Design review of a minibinder against a Planomonospora MazEF toxin

The starting design is a 76-residue minibinder that rests all three of its helices on the target, the mRNA-degrading endonuclease toxin of a Planomonospora MazEF toxin-antitoxin module.

Target sequence: MTGPAPRFGDVWTIKHSLVLPPEPRLIVSADDFNEEFRVILTARIKDVDLPEDELTEPIRGYGAALLYMIEWLPRTALHELVTAVPADRHDLLGQRLRLAFGP

Starting binder sequence: SDERYFYARIFRRLTRIFARRVARRARREGRSVADVAEELAESGSFMRVQARLFELLEENPGISIDEALERAFAES

A model of the two together, with the target as the first chain:
């Protein structure tokens, strides 16, 4: 056990093997899933000031998370927790994820 | 807007395929789903297929989801 599991709404950097700076990703899998499994669902973050809509989540200091660009990563790829989506936005974020992906 | 929902549908489809592959392998090997999923994720298999899929979609406007997935898996 390598410390606490990442939580929904966290922003973690991922490890790169070579030259690039650590890349941030938004955790979009549920807390129970993250605790039980060693794979995590993450949304890519683009370092641009995009208008907020139903397919983005603003990440202060990093840009916007793209809710249509979800990737599976092993938990061991996560390096450092750097920020998090404020708790009062978690319900909206979850609603947008459910709408983007359907039932 | 349609393009972004198209990508969401691709991810949903790909996730279902990965889940089926994990489940079949777990049954075949008598292993837990969580252990098999972690092994496949750590090997980079999921990330390689996803990366290739998005490349194919960008390089081939108009390609169907089914064809892109078939090519992405064949090339991984």
């Amino acid at each position: 056990m390598t410390g606490p599991a990442p939580r929904f709404g966290d922003v973690w950097t991922i490890k790169h093997s070579l030259v690039l700076p650590p890349e941030p990703r938004l955790i979009v899998s549920a807390d129970d899933f993250n605790e039980e499994f060693r794979v995590i669902l993450t949304a890519r973050i683009k370092d641009v000031d995009l208008p907020e809509d139903e397919l983005t989540e603003p990440i202060r200091g990093y840009g916007a998370a793209l809710l249509y660009m979800i990737e599976w990563l092993p938990r061991t790829a996560l390096h450092e927790l750097v920020t998090a989506v404020p708790a009062d936005r978690h319900d909206l974020l979850g609603q947008r994820l459910r709408l983007a992906f359907g039932p | 807007s349609d393009e972004r929902y198209f990508y969401a549908r691709i991810f949903r489809r790909l996730t279902r395929i990965f889940a089926r592959r994990v489940a079949r392998r777990a049954r075949r090997e008598g292993r837990s789903v969580a252990d098999v999923a972690e092994e496949l994720a750590e090997s980079g298999s999921f990330m390689r297929v996803q990366a290739r899929l998005f490349e194919l979609l960008e390089e081939n406007p108009g390609i169907s989801i089914d064809e892109a997935l078939e090519r992405a898996f064949a090339e991984s």

All structures here are models, and effects on binding are predicted from their interfaces rather than measured.

On helix 1, binder Arg4 forms a salt bridge with target Asp53 and lies against Leu55 and Tyr68, while binder Phe11 meets target Ile70, Trp72 and Phe101. Helix 2 covers target Phe37, Arg38, Val39 and Pro74, and helix 3 touches the target strand from Ile70 to Leu73. Each mutant is made from the incumbent, the best design so far.

R4Y+T15V+M47Y scores far below the starting design. The mutations remove the Arg4 salt bridge and alter the binder side chains touching target Trp72 and Leu73. Losing the charge pair is a plausible cause, but the mutant cannot be placed reliably on the target, and the three effects cannot be separated.

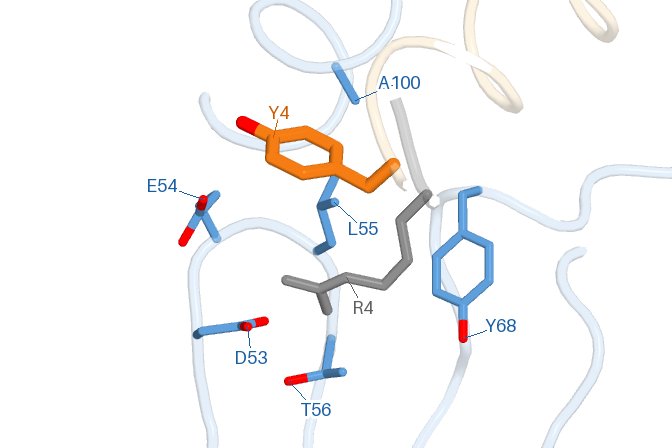
R4Y, overlaid on the earlier pose, with the old side chain gray, the new one orange and target residues including Asp53, Leu55 and Tyr68 blue. Each close-up shows one of several predicted models, with close polar atoms joined by dashes; the discussion ignores those that don't recur across predictions.

With R12Q+A41K, predicted binding is sharply reduced. In the incumbent, binder Arg12 lies against target Phe101 and hydrogen-bonds to its backbone, and binder Ala41 faces target Val39 and Pro74. Glutamine shortens the reach of one, and lysine brings charge to a nonpolar patch at the other. Either could hurt, though no dependable pose emerges to show how.

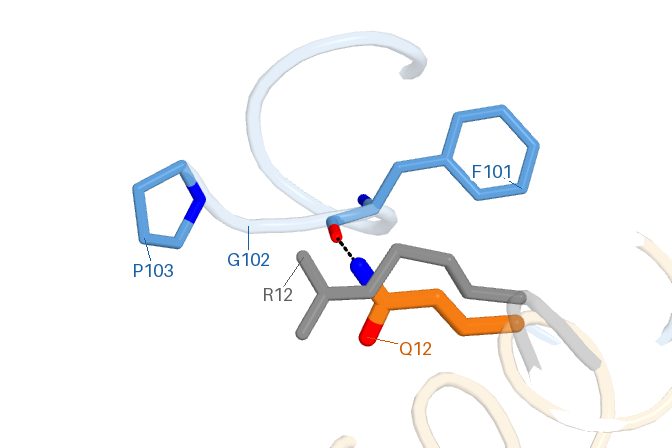
R12Q beside target Phe101, Gly102 and Pro103.

A41V alone is predicted to be harmless, with no clear benefit. Valine keeps the contacts with target Val39 and Pro74 and adds Leu73, while binder Asp35 and Glu38 gain salt bridges to target Arg38. The patch appears to have room for a slightly larger nonpolar group, but the starting design remains the incumbent.

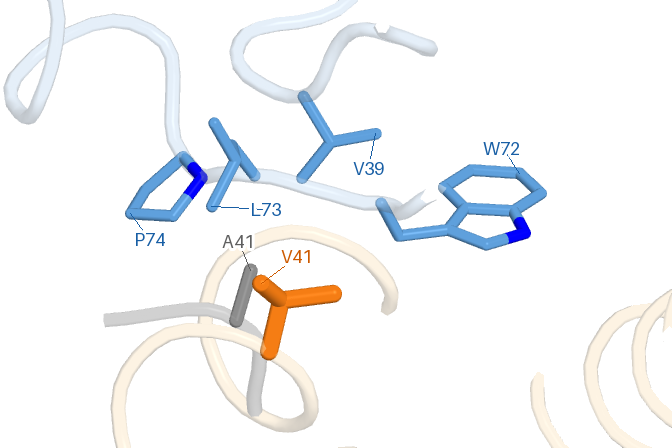
A41V among target Val39, Trp72, Leu73 and Pro74.

R4M+E38V+Q50V is predicted to be very harmful. Nonpolar side chains replace the arginine paired with target Asp53, the glutamate beside target Arg38 and the glutamine that hydrogen-bonds to the backbone of target Ile70. The mutant has no convincing pose, which may reflect the loss of these polar partners together.

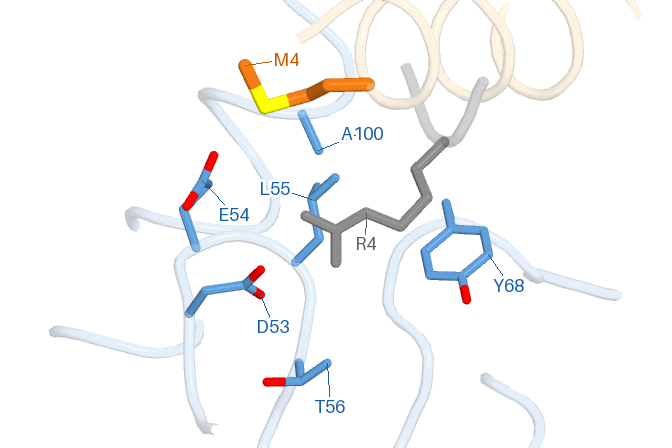
R4M, overlaid on the earlier pose, near target Asp53, Leu55 and Tyr68.

T15H+A41V+F46W scores above the starting design and becomes the incumbent. Where Thr15 only touched target Trp72, histidine hydrogen-bonds to it and to the Ile70 backbone, and fits against target Leu41, Ile70 and Phe101. A ring with polar nitrogens seems well matched to this mix of nonpolar side chains and available backbone. Binder Trp46 keeps the contact with target Trp72, and Val41 again reaches Leu73, though binder Phe11 loses target Ile70 and Phe101. Since A41V was neutral alone, the gain probably involves His15 or Trp46, but neither is isolated.

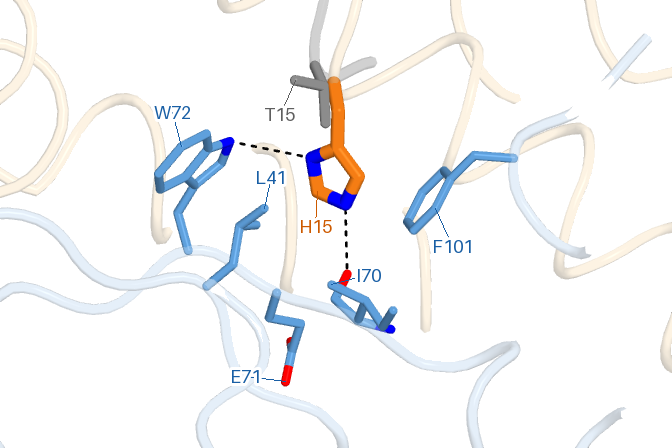
T15H with target Leu41, Ile70, Trp72 and Phe101.

I17R greatly improves predicted binding and is carried forward. Neither isoleucine nor arginine makes a lasting contact with the target here. Elsewhere, binder Phe11 gains target Met69 and Ile70, and binder Ala37 gains target Phe37, while Arg12 and Gln50 each lose a hydrogen bond to the target backbone. These shifts do not readily explain so large a gain; an indirect effect on how the helices settle is possible.

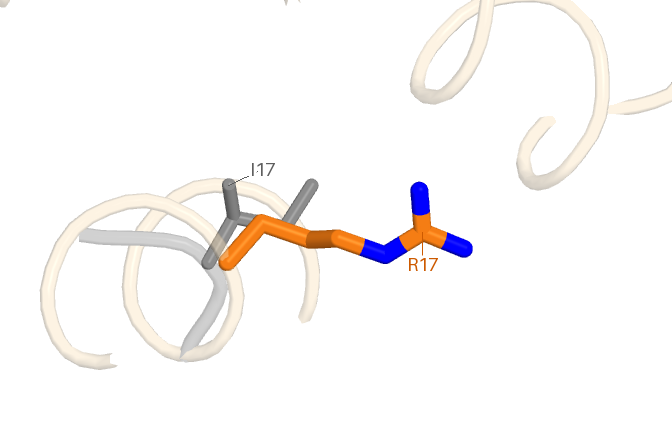
I17R, with no target residue near enough to draw.

H15G+D35E+W46F scores far below the new incumbent. Glycine removes the histidine ring and its hydrogen bonds to target Ile70 and Trp72, and it also tends to weaken helices. The other mutations lengthen the acid paired with target Arg38 and shrink the ring against Glu71 and Trp72. Without a trustworthy pose, the loss of His15 is only a suspect.

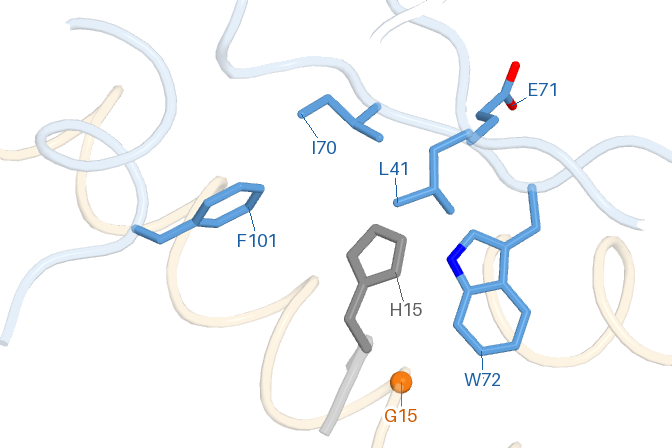
H15G facing target Leu41, Ile70, Trp72 and Phe101.

For R12V, predicted binding is greatly reduced. Valine still touches target Phe101, but the arginine's hydrogen bond to the target backbone, now at Gly102, is gone, and binder Ala37 loses target Phe37. This single mutation suggests that the target's C-terminal end favors a long hydrogen-bond donor, although valine's poorer fit to a helix could also contribute.

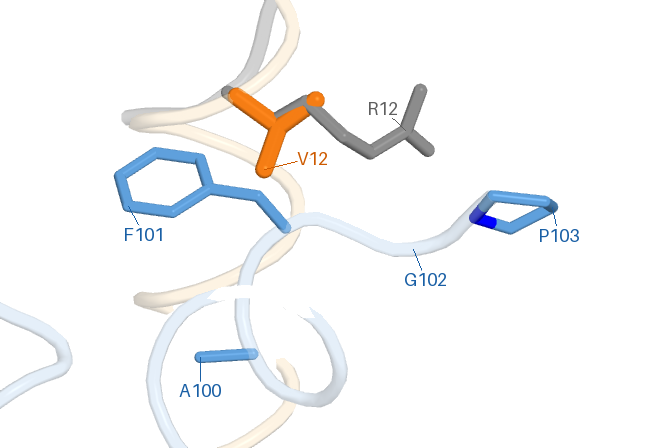
R12V beside the target segment from Ala100 to Pro103.

R4L+A8M is predicted to be strongly harmful. Leucine cannot pair with target Asp53, and methionine adds bulk where binder Ala8 only grazes target Tyr68 and Ala100. The modelled placement is unreliable, as it is for the tyrosine and methionine replacements of Arg4. That pattern points to the salt bridge, with the caution that each of those mutants also carries other mutations.

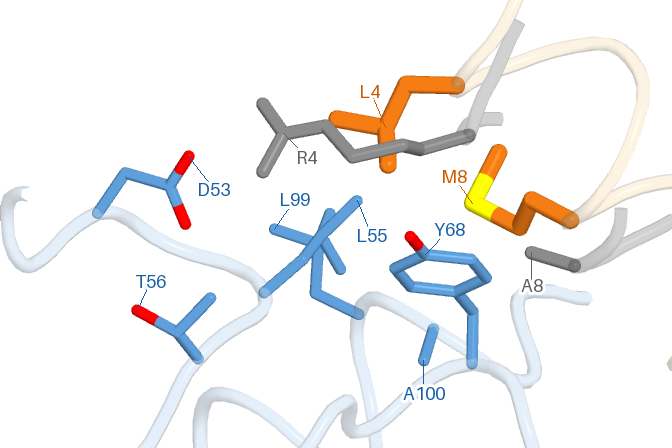
R4L+A8M near target Asp53, Leu55, Tyr68 and Ala100.

A34R+W46F also scores far below the incumbent. A long, charged side chain replaces the alanine against target Phe37, and the ring on target Glu71 and Trp72 becomes smaller. No clear binding mode emerges. Because the starting design docks with Phe46, crowding by Arg34 seems the likelier cause, though a need for Trp46 in this background cannot be excluded.

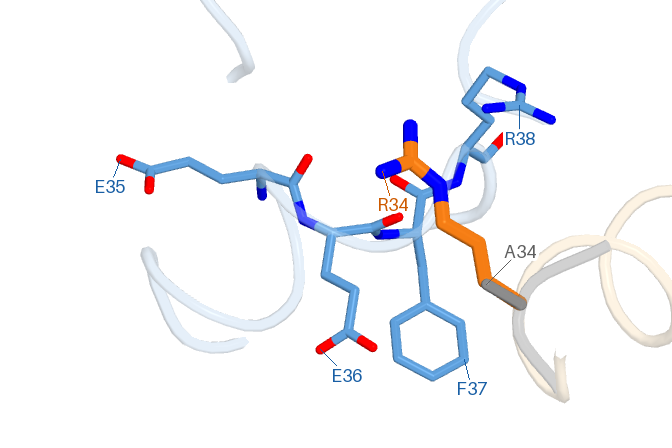
A34R, overlaid on the earlier pose, beside target Glu35, Glu36, Phe37 and Arg38.

F11Y+M47E is predicted to be helpful, and both mutations join the incumbent. Tyrosine retains the contacts of Phe11 with target Met69 and Ile70 and extends to Tyr68 and Phe101. Binder position 47 has no persistent target contact by now, as either methionine or glutamate. Broader aromatic packing is the visible explanation, but the added charge may contribute too.

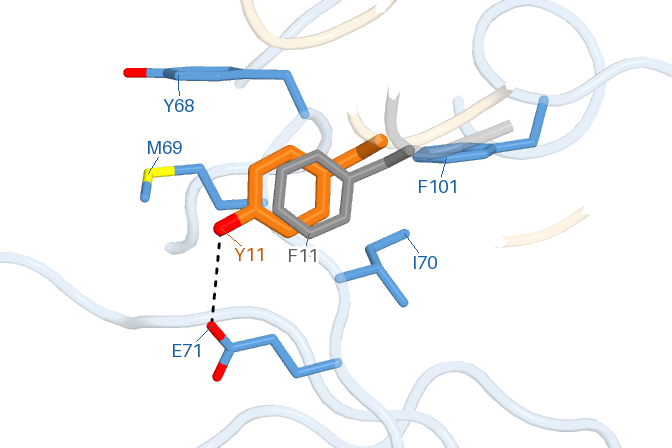
F11Y among target Tyr68, Met69, Ile70 and Phe101.

A23R leaves predicted binding essentially unchanged and is not kept. Neither side chain engages the target from this part of helix 1. The gain from I17R therefore seems specific to its position, rather than a general reward for positive charge.

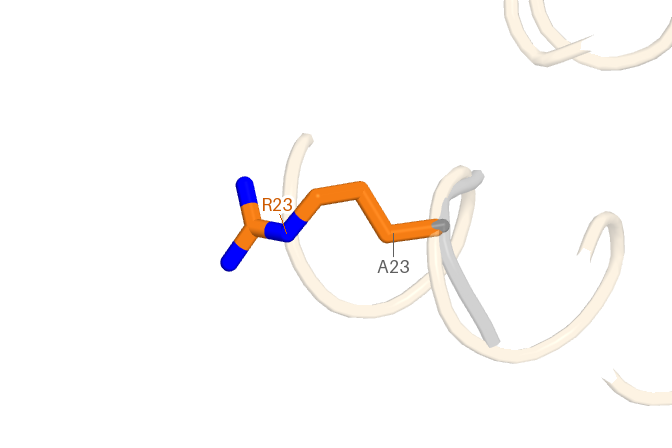
A23R, with no target residue close enough to show.

E58A scores level with the incumbent, which stays. This helix 3 position holds no stable contact with the target before or after, so its charge appears dispensable for predicted binding.

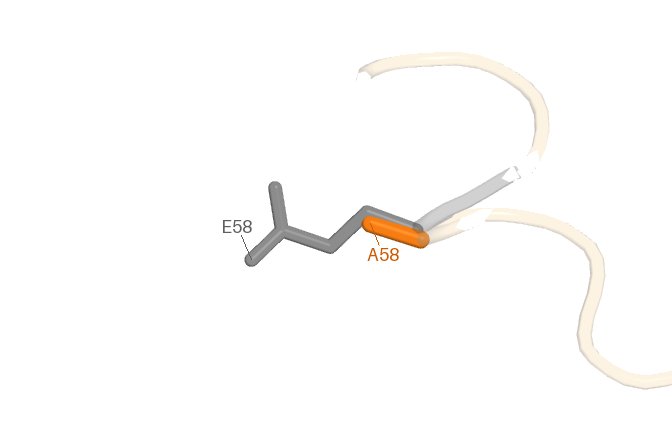
E58A, with no target residue within drawing range.

With V33P+S43A+S76T, predicted binding is reduced. Binder Val33 rests on target Phe37, whereas proline only brushes it and may also disturb helix 2. Positions 43 and 76 stay clear of steady contact, and a new hydrogen bond from binder Glu42 to target Thr76 does not make up the loss. Proline is the most plausible cause, though it is not tested alone.

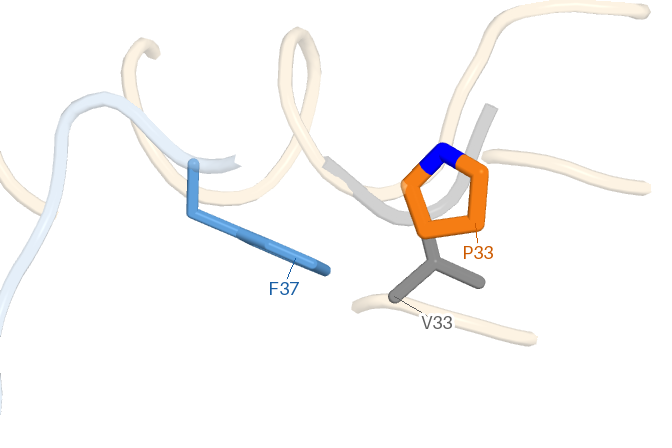
V33P next to target Phe37.

E38F is predicted to be harmless but brings no gain, so it is not adopted. Phenylalanine gives up the salt bridge to target Arg38 while still lying against it, and spreads onto Val39 and Pro74; binder Glu42 meanwhile loses Pro74. New nonpolar contact apparently balances the lost charge pair.

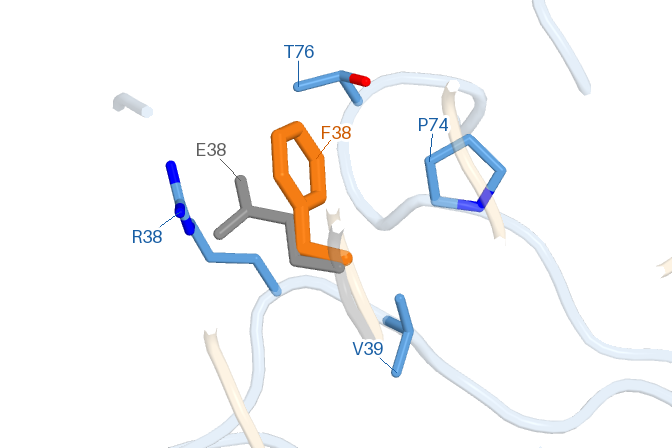
E38F with target Arg38, Val39, Pro74 and Thr76.

After A37I, predicted binding is about unchanged, and the incumbent stands. Alanine touches target Phe37, while isoleucine meets Trp72 instead. Binder Tyr7, Tyr11 and Glu38 gain contacts, but His15 loses its hydrogen bond to target Trp72, Val33 leaves target Phe37, and Asp35 loses its salt bridge to target Arg38. The extra bulk seems to rearrange the interface without improving it.

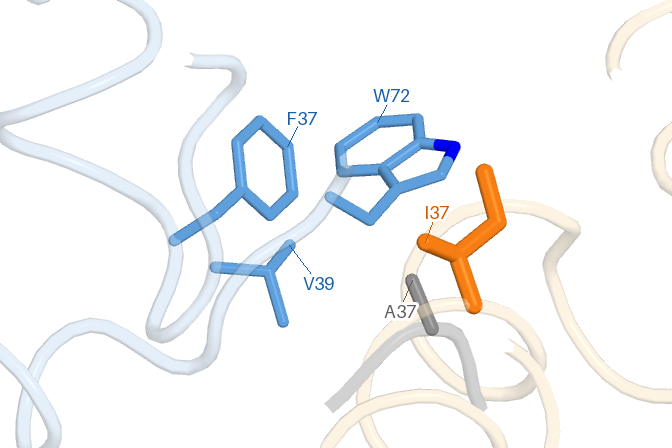
A37I near target Phe37, Val39 and Trp72.

The best design overall is F11Y+T15H+I17R+A41V+F46W+M47E. It scores far above the starting design, and its interface is modelled with confidence.

Final binder sequence: SDERYFYARIYRRLHRRFARRVARRARREGRSVADVAEELVESGSWERVQARLFELLEENPGISIDEALERAFAES

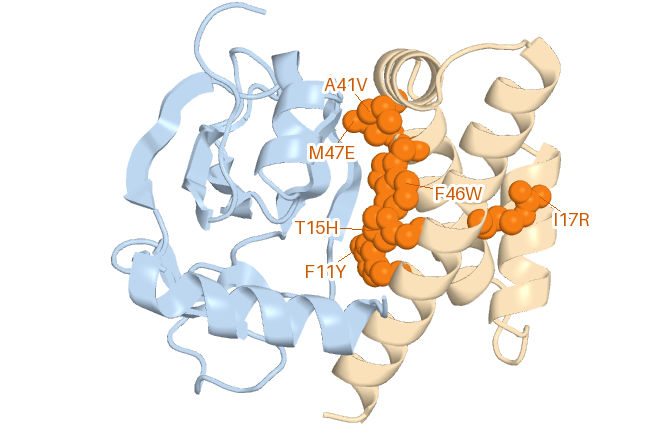
The final complex, with the target pale blue, the binder pale orange and the side chains changed from the start as orange spheres.

The predictions favor a binder whose first helix combines long polar side chains with rings: Arg4 paired with target Asp53, Arg12 beside target Phe101, Tyr11 across target Tyr68 to Ile70, and His15 hydrogen-bonded to target Trp72 and the Ile70 backbone. On helix 2 they favor compact nonpolar residues, with Val33, Ala34 and Ala37 around target Phe37 and alanine or valine at 41 over target Val39 and Pro74. Binder Asp35 and Glu38 pair with target Arg38, although either bridge can be traded for other contacts. On helix 3, Trp46 and Gln50 cover target Glu71 and Trp72, and away from the interface Arg17 is strongly favored for reasons the contacts leave unclear.

The clearest thing to avoid is valine in place of Arg12. On the weaker evidence of combined mutations, the predictions also disfavor an uncharged residue at 4, glycine at 15, proline at 33, long positive side chains at 34 or 41, and a return to phenylalanine at 46.